The surface our binder covers is a patch of loops and strands, edged by helices, on a SUI1 domain-containing protein from leotiomyceta. The binder is a 74-residue minibinder that lays its first and third helices across that patch. Every structure and binding outcome here comes from prediction, and none from measurement.

Here is the target: MSIENLKSHDPFADADEDTGETKQSQDYIHIRIQQRNGRKTLTTVQGLPKKFDQKKILKVIKKKFACNGTIVADTEMGEVIQLQGDQRKDVQEFLTDKKEGLELDAKTIKVHGF

And here is the starting binder: SELPEDLMDRALSAIWDLVEDGMLMVDRVVRAAMRRLRKYVGGDRKLRRELRRFVRKNARIIVRKEKAYLAENQ

Here is the predicted structure of the unmutated complex.
Amino acid sequence: MSIENLKSHDPFADADEDTGETKQSQDYIHIRIQQRNGRKTLTTVQGLPKKFDQKKILKVIKKKFACNGTIVADTEMGEVIQLQGDQRKDVQEFLTDKKEGLELDAKTIKVHGF
Amino acid sequence: SELPEDLMDRALSAIWDLVEDGMLMVDRVVRAAMRRLRKYVGGDRKLRRELRRFVRKNARIIVRKEKAYLAENQ
């Protein structure tokens, strides 16, 4: 008899209750690496909490890790930090560092390999 | 006291490009990066000196990172 399931849901509520895959992606911070060309690599950071100013974070990362980077908007993934080179270890340490980092919980961070 | 932000960005990109293409000697990287960056410095000797210091500091870090990456992925 639950024929009116689509009316019981606010359209915005349905968006908030997306599938586990989508919600799981939004609940986690993803650090990924890609090979761009030959040996050249790119590290991406997706899913940083919105309370963080990503431009300021990128500025700190550039200075601490000696890398260049940019922030790109993705229609599906939101703002993504792109870093030149393999920065997976340094980014993970920065995100969780309680003295000079963002003090994020390591359980909320997924580091992906090739 | 600090370099212009856009010059620092160009320097970091130049160093990474050189190192990822296989240049793993710091002194070579510094020289090559400074040649690529010459047009942004002009004749400003103070700016050139500051840029070289920045490039050398970061080249040491980047070469070390790339060597570690190559050792791990070979």

Each mutant is built on the best design so far, which we call the parent.

With Ser13→Ala + Glu20→Ile, predicted affinity falls sharply. Both sit on the first helix, where Ser13 hydrogen-bonds to the target's Asn68, while Glu20 pairs with the target's Arg36, rests against Lys40 and hydrogen-bonds to Thr41. Neither new side chain can make polar bonds. The mutant has no reliable placement on the target, and we cannot divide the blame.

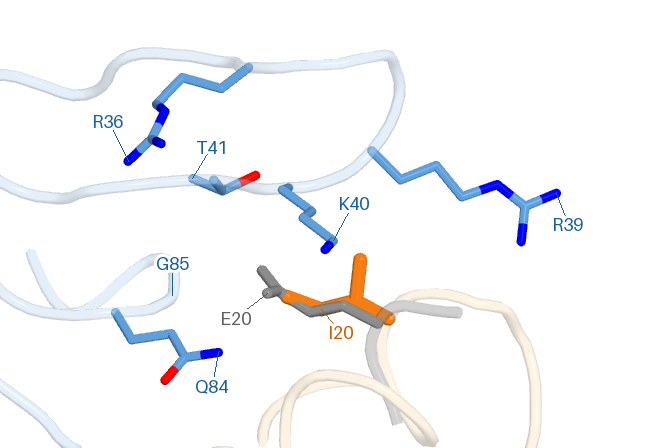
Glu20→Ile near the target's Arg36, Lys40 and Thr41, with the old side chain gray, the new one orange and target residues blue. Throughout, dashed lines are the polar contacts of just the one model drawn; the description keeps to bonds found in a majority of the models.

Now Glu20→Gln + Lys65→Tyr: predicted binding goes far down. Lys65, on the binder's third helix, forms a salt bridge with the target's Asp90 and hydrogen-bonds to Gln87 and the backbone of Phe65. Both mutations remove a charge that has a partner across the interface, which may be why no convincing complex emerges.

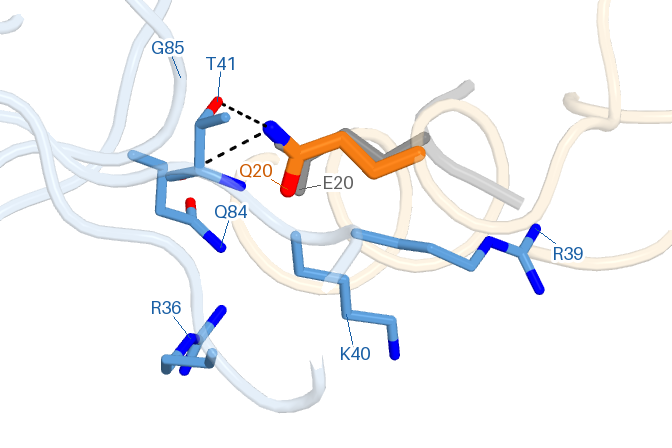
Glu20→Gln beside the target's Arg36, Lys40 and Thr41.

Here we examine Asp17→Glu + Glu20→Arg. Modelled binding is greatly diminished. Asp17, on the first helix, hydrogen-bonds to the target's Gln84, and glutamate lengthens that side chain. Arginine brings positive charge toward the target's Arg36 and Lys40. Repulsion is plausible, but the docking is too uncertain to show it.

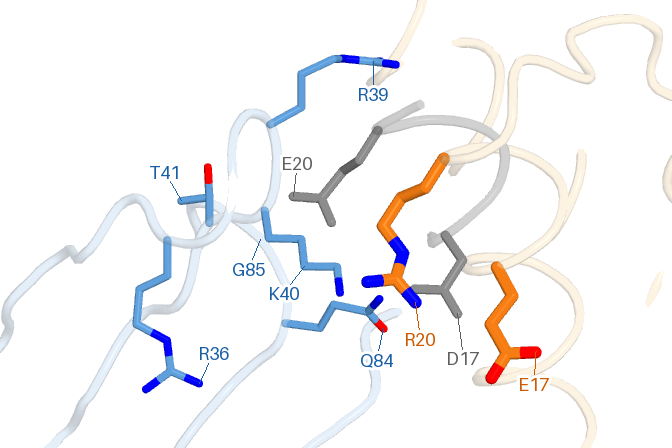
Asp17→Glu + Glu20→Arg near the target's Arg36, Lys40 and Gln84.

With Trp16→Val, predicted affinity falls. This first-helix tryptophan hydrogen-bonds to the backbone of the target's Ala66 and lies against Cys67, Gln84 and Gly85. Valine reaches only Gln84, and the binder's Glu20 and Tyr69 both lose touch with the target's Thr41. The large ring seems to seat its neighbours too.

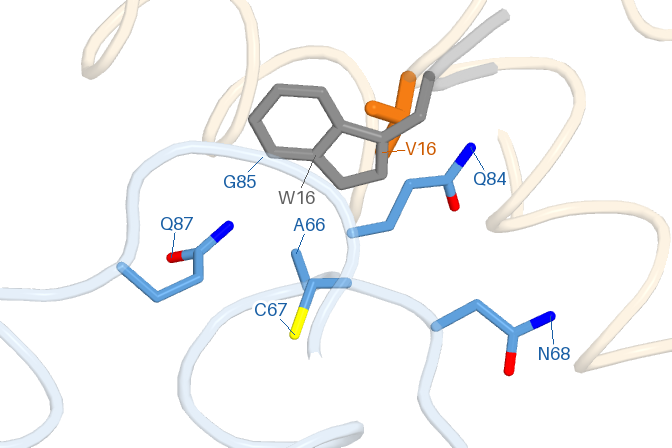
Trp16→Val among the target's Ala66, Cys67, Gln84 and Gly85.

Next, Glu5→Arg + Glu72→Tyr: computed binding drops steeply. Glu5, early in the first helix, pairs with the target's Lys59, and Glu72, late in the third, with its Lys89. Neither replacement can keep such a salt bridge. With no dependable model of the complex, we cannot say which matters.

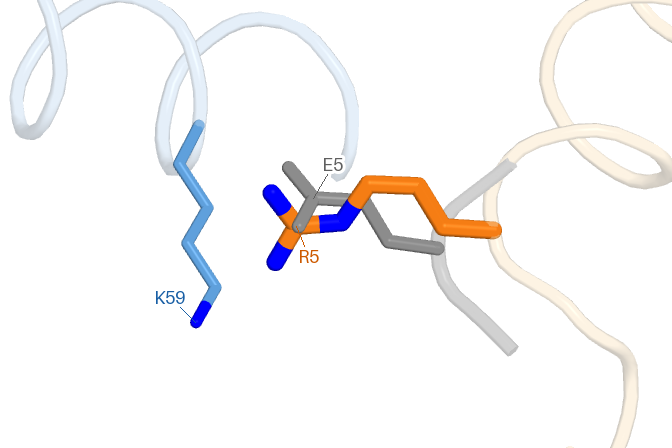
Glu5→Arg beside the target's Lys59.

Consider Asn58→Val + Lys65→Ala. Predicted binding is severely weakened. On the third helix, Asn58 leans on the target's Ala66. Valine might do likewise, but alanine cannot supply lysine's bonds to the target's Phe65, Gln87 and Asp90. That is the likelier cost, although this mutant finds no settled position to confirm it.

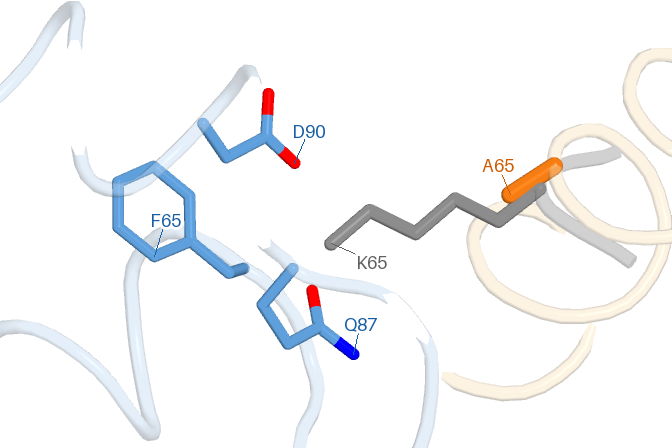
Lys65→Ala, overlaid on the parent's pose, with the target's Phe65, Gln87 and Asp90.

With Leu12→Ile, predicted affinity rises. On the first helix, leucine sits against the target's Ala66 and Cys67. Isoleucine keeps those contacts and adds Asn68, so its branching may fit this loop better. The binder's Glu5 loses its salt bridge to the target's Lys59, yet the design comes out ahead and becomes the parent.

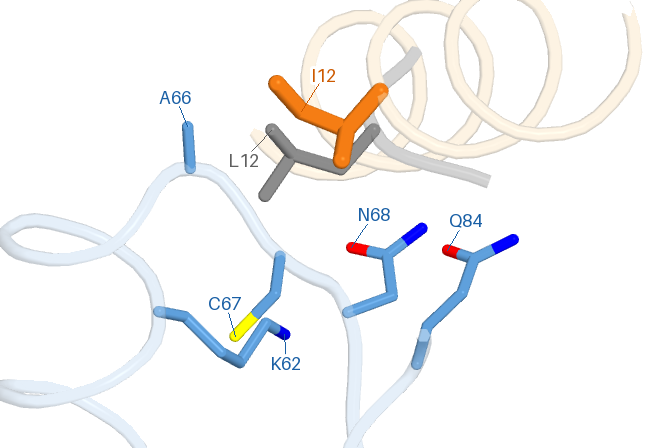
Leu12→Ile against the target's Ala66, Cys67 and Asn68.

Now Ser13→Asp: predicted binding goes up. Serine hydrogen-bonds to the target's Asn68, while aspartate reaches Gln84 as well. A carboxylate can accept bonds from both amides, plausibly tying loop and strand to the first helix. Farther off, the binder's Glu72 gains a salt bridge to the target's Arg88. We carry Asp13 forward.

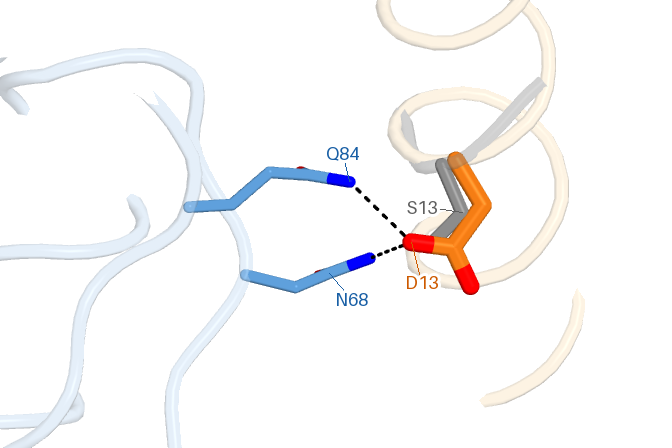
Ser13→Asp with the target's Asn68 and Gln84.

Here we examine Ile61→Tyr. Modelled binding is diminished. This third-helix isoleucine touches the target's Ala66. Tyrosine keeps that contact, adds Phe65 and hydrogen-bonds to Asp90, but the binder's Glu72 loses the target's Arg88. Perhaps the ring nudges the helix; the local gains certainly do not explain the result. Ile61 stays.

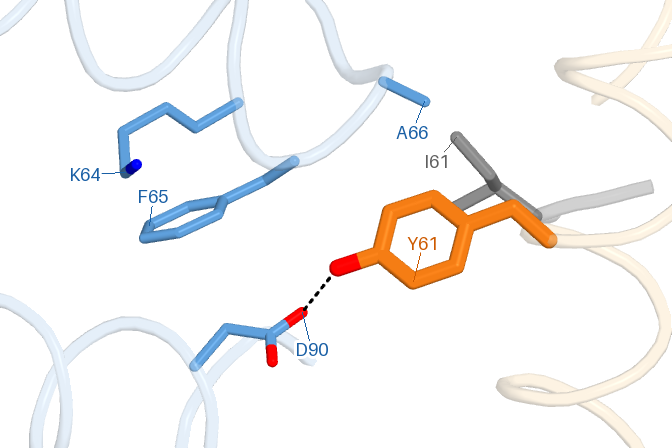
Ile61→Tyr near the target's Phe65, Ala66 and Asp90.

With Lys65→Phe, predicted affinity plunges, and no trustworthy complex forms. This time the third-helix lysine changes alone. An aromatic ring could mimic its packing against the target's Gln87, but not its hydrogen bonds or its salt bridge to Asp90.

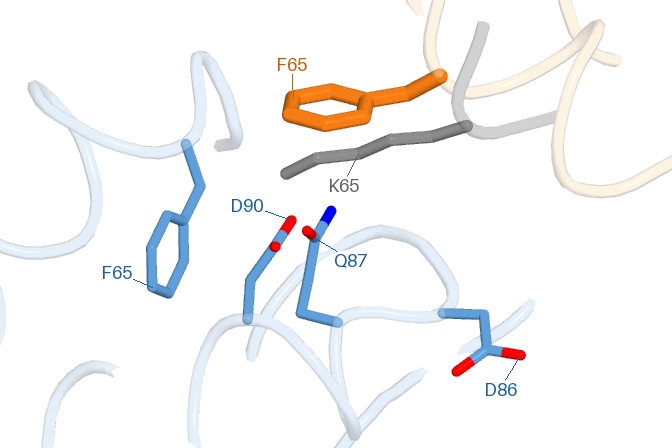
Lys65→Phe near the target's Phe65, Gln87 and Asp90.

Next, Lys65→Glu: computed binding goes far down, again without a credible docking. Glutamate is polar, but it would present negative charge to the target's Asp90 and has no hydrogen to donate to the backbone of Phe65. This site appears to want a positively charged donor.

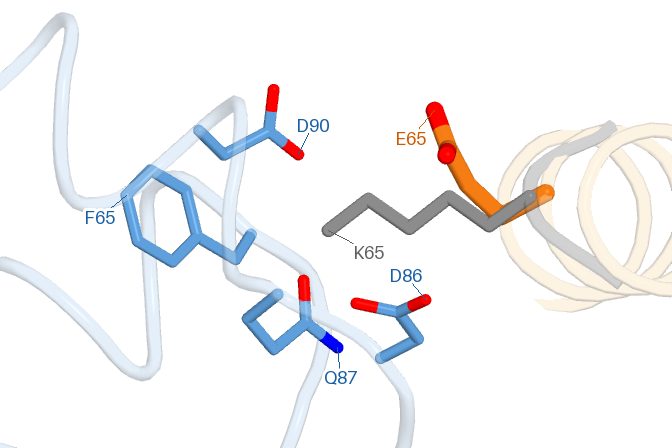
Lys65→Glu near the target's Asp86, Gln87 and Asp90.

Consider Trp16→Gln + Tyr69→Arg. Predicted binding is greatly reduced. Glutamine keeps the bond to the backbone of the target's Ala66 and adds one to Gln84, but loses Gly85. Tyr69, on the third helix, lies against the target's Ile33, Thr41, Asp86 and Phe114, whereas arginine holds nothing steadily. The binder's Asp13 and Glu20 also lose hydrogen bonds. Polar groups seem a poor trade for these rings, though we cannot weigh the mutations separately.

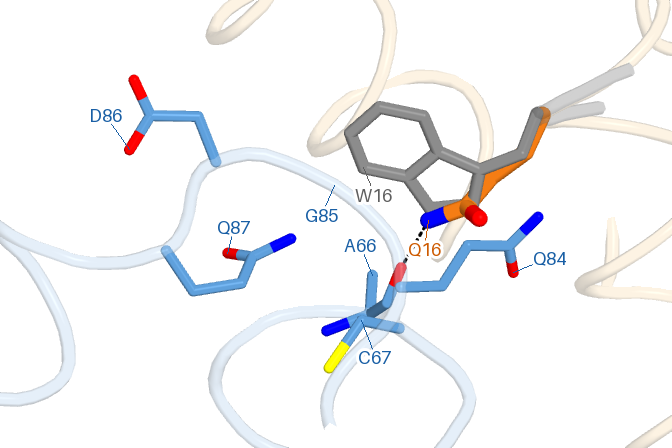
Trp16→Gln among the target's Ala66, Gln84 and Gly85.

With Glu20→Lys, predicted affinity falls sharply. Glutamate rests on the target's Lys40 and bonds to the backbone of Thr41; lysine only grazes Arg39. The binder shifts, and its Trp16, Asp17 and Tyr69 all lose contacts. Positive charge probably sits badly beside this basic strand, consistent with the earlier arginine mutant.

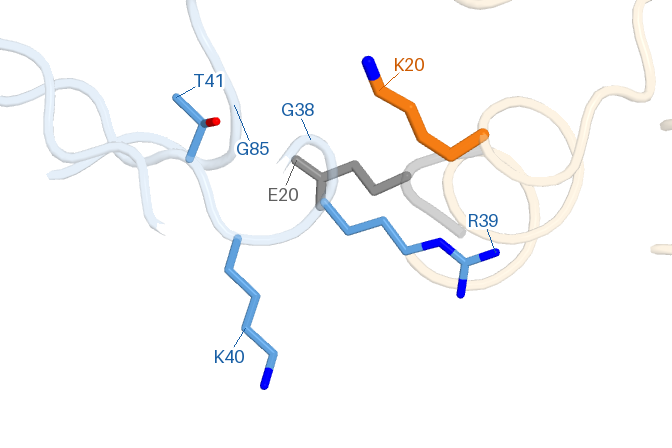
Glu20→Lys beside the target's Arg39, Lys40 and Thr41.

Now Asn58→Arg: predicted binding stays about the same. Arginine leans on the target's Ala66 just as asparagine does, and its charge finds no partner. This position seems tolerant, and we keep the parent.

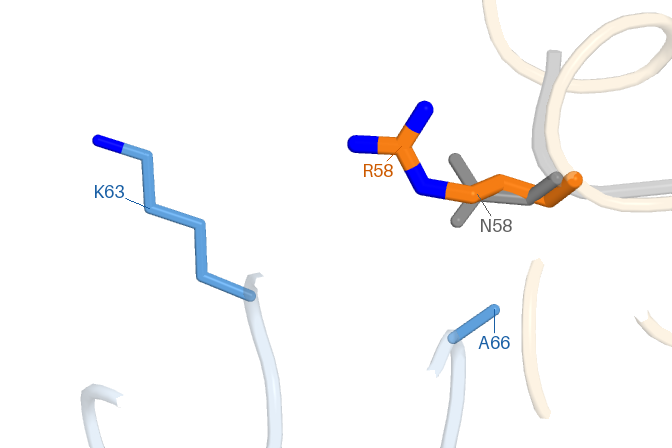
Asn58→Arg near the target's Lys63 and Ala66.

Here we examine Glu66→Arg + Glu72→Gln. Modelled binding is enhanced. On the binder's third helix, Glu66 has no stable partner, whereas arginine reaches the backbone of the target's Arg39. Glu72 pairs with the target's Arg88 but sits near negatively charged Asp86. Glutamine hydrogen-bonds to Arg88 without that repulsion and meets Phe114, which the binder's Tyr69 gives up. Either mutation could be responsible, and both enter the parent.

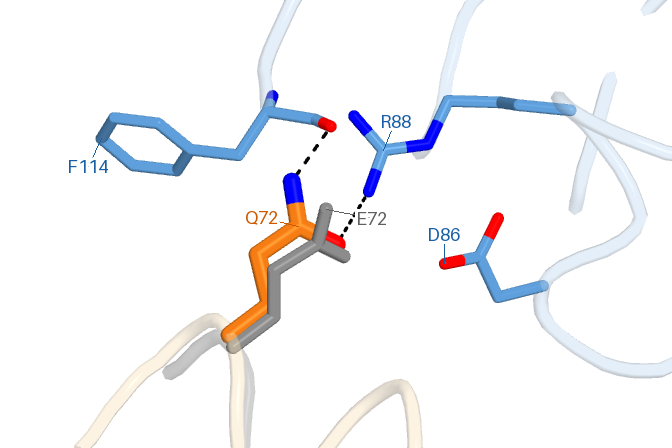
Glu72→Gln with the target's Asp86, Arg88 and Phe114.

With Tyr69→Pro, predicted affinity drops steeply. Tyrosine's packing against the target's Ile33, Thr41 and Asp86 disappears, and proline, which may also distort the helix, makes no lasting contact. The binder's Leu70 picks up the target's Phe114, but Glu20 loses a bond to the target's Thr41.

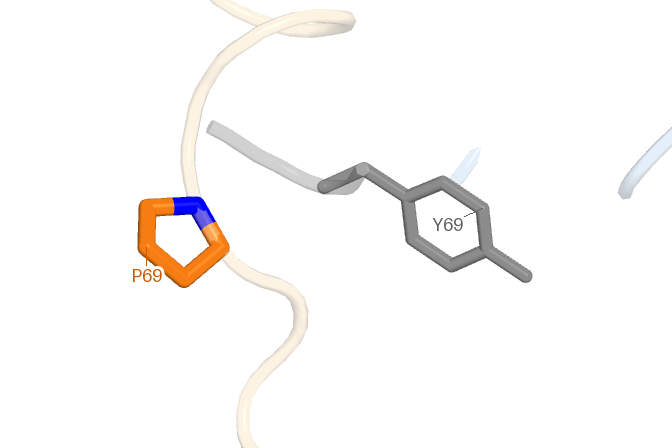
Tyr69→Pro, with the parent overlaid on the new pose and no target residue close enough to draw.

Next, Glu5→Arg + Glu20→Lys: computed binding goes far down, and the binder's placement is unresolved. Glu5 by now only brushes the target's Lys62, while Glu20 still holds Lys40 and Thr41. Since Glu20→Lys alone was so damaging in an earlier parent, it could well account for this result.

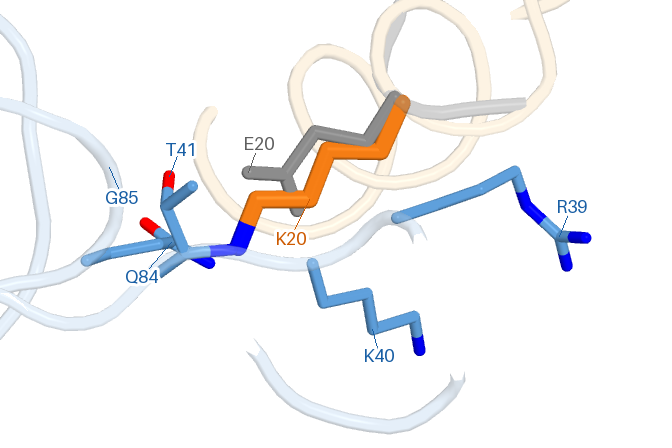
Glu20→Lys, overlaid on the parent's pose, with the target's Arg39, Lys40 and Thr41.

The best design, then, carries Leu12→Ile + Ser13→Asp + Glu66→Arg + Glu72→Gln. It is predicted to bind far better than the start, and its interface is modelled with confidence.

Here is its sequence: SELPEDLMDRAIDAIWDLVEDGMLMVDRVVRAAMRRLRKYVGGDRKLRRELRRFVRKNARIIVRKRKAYLAQNQ

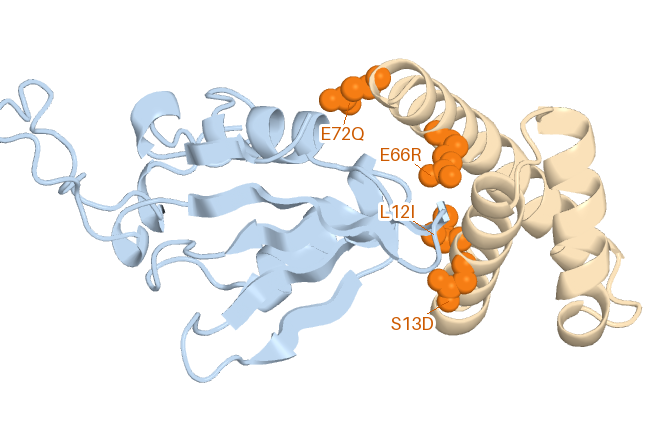
The final complex, with the target pale blue, the binder pale orange and the mutated side chains as orange spheres.

So what does this target want? On the binder's first helix, the predictions favor isoleucine at 12 against the target's Ala66–Asn68 loop, aspartate at 13 between its Asn68 and Gln84, a large tryptophan at 16, and glutamate at 20 by its Lys40 and Thr41. The binder's Asp9, Asp17 and Asp21 also pair with basic target residues, though none was tested alone.

On the third helix, they favor lysine at 65 facing the target's Asp90, tyrosine at 69 over its Ile33 and Thr41, and isoleucine over tyrosine at 61. Arginine at 66 and glutamine at 72 are favored as a pair, while 58 accepts asparagine or arginine. They argue against positive charge at 20, an aromatic or acidic residue at 65, and giving up the rings at 16 and 69.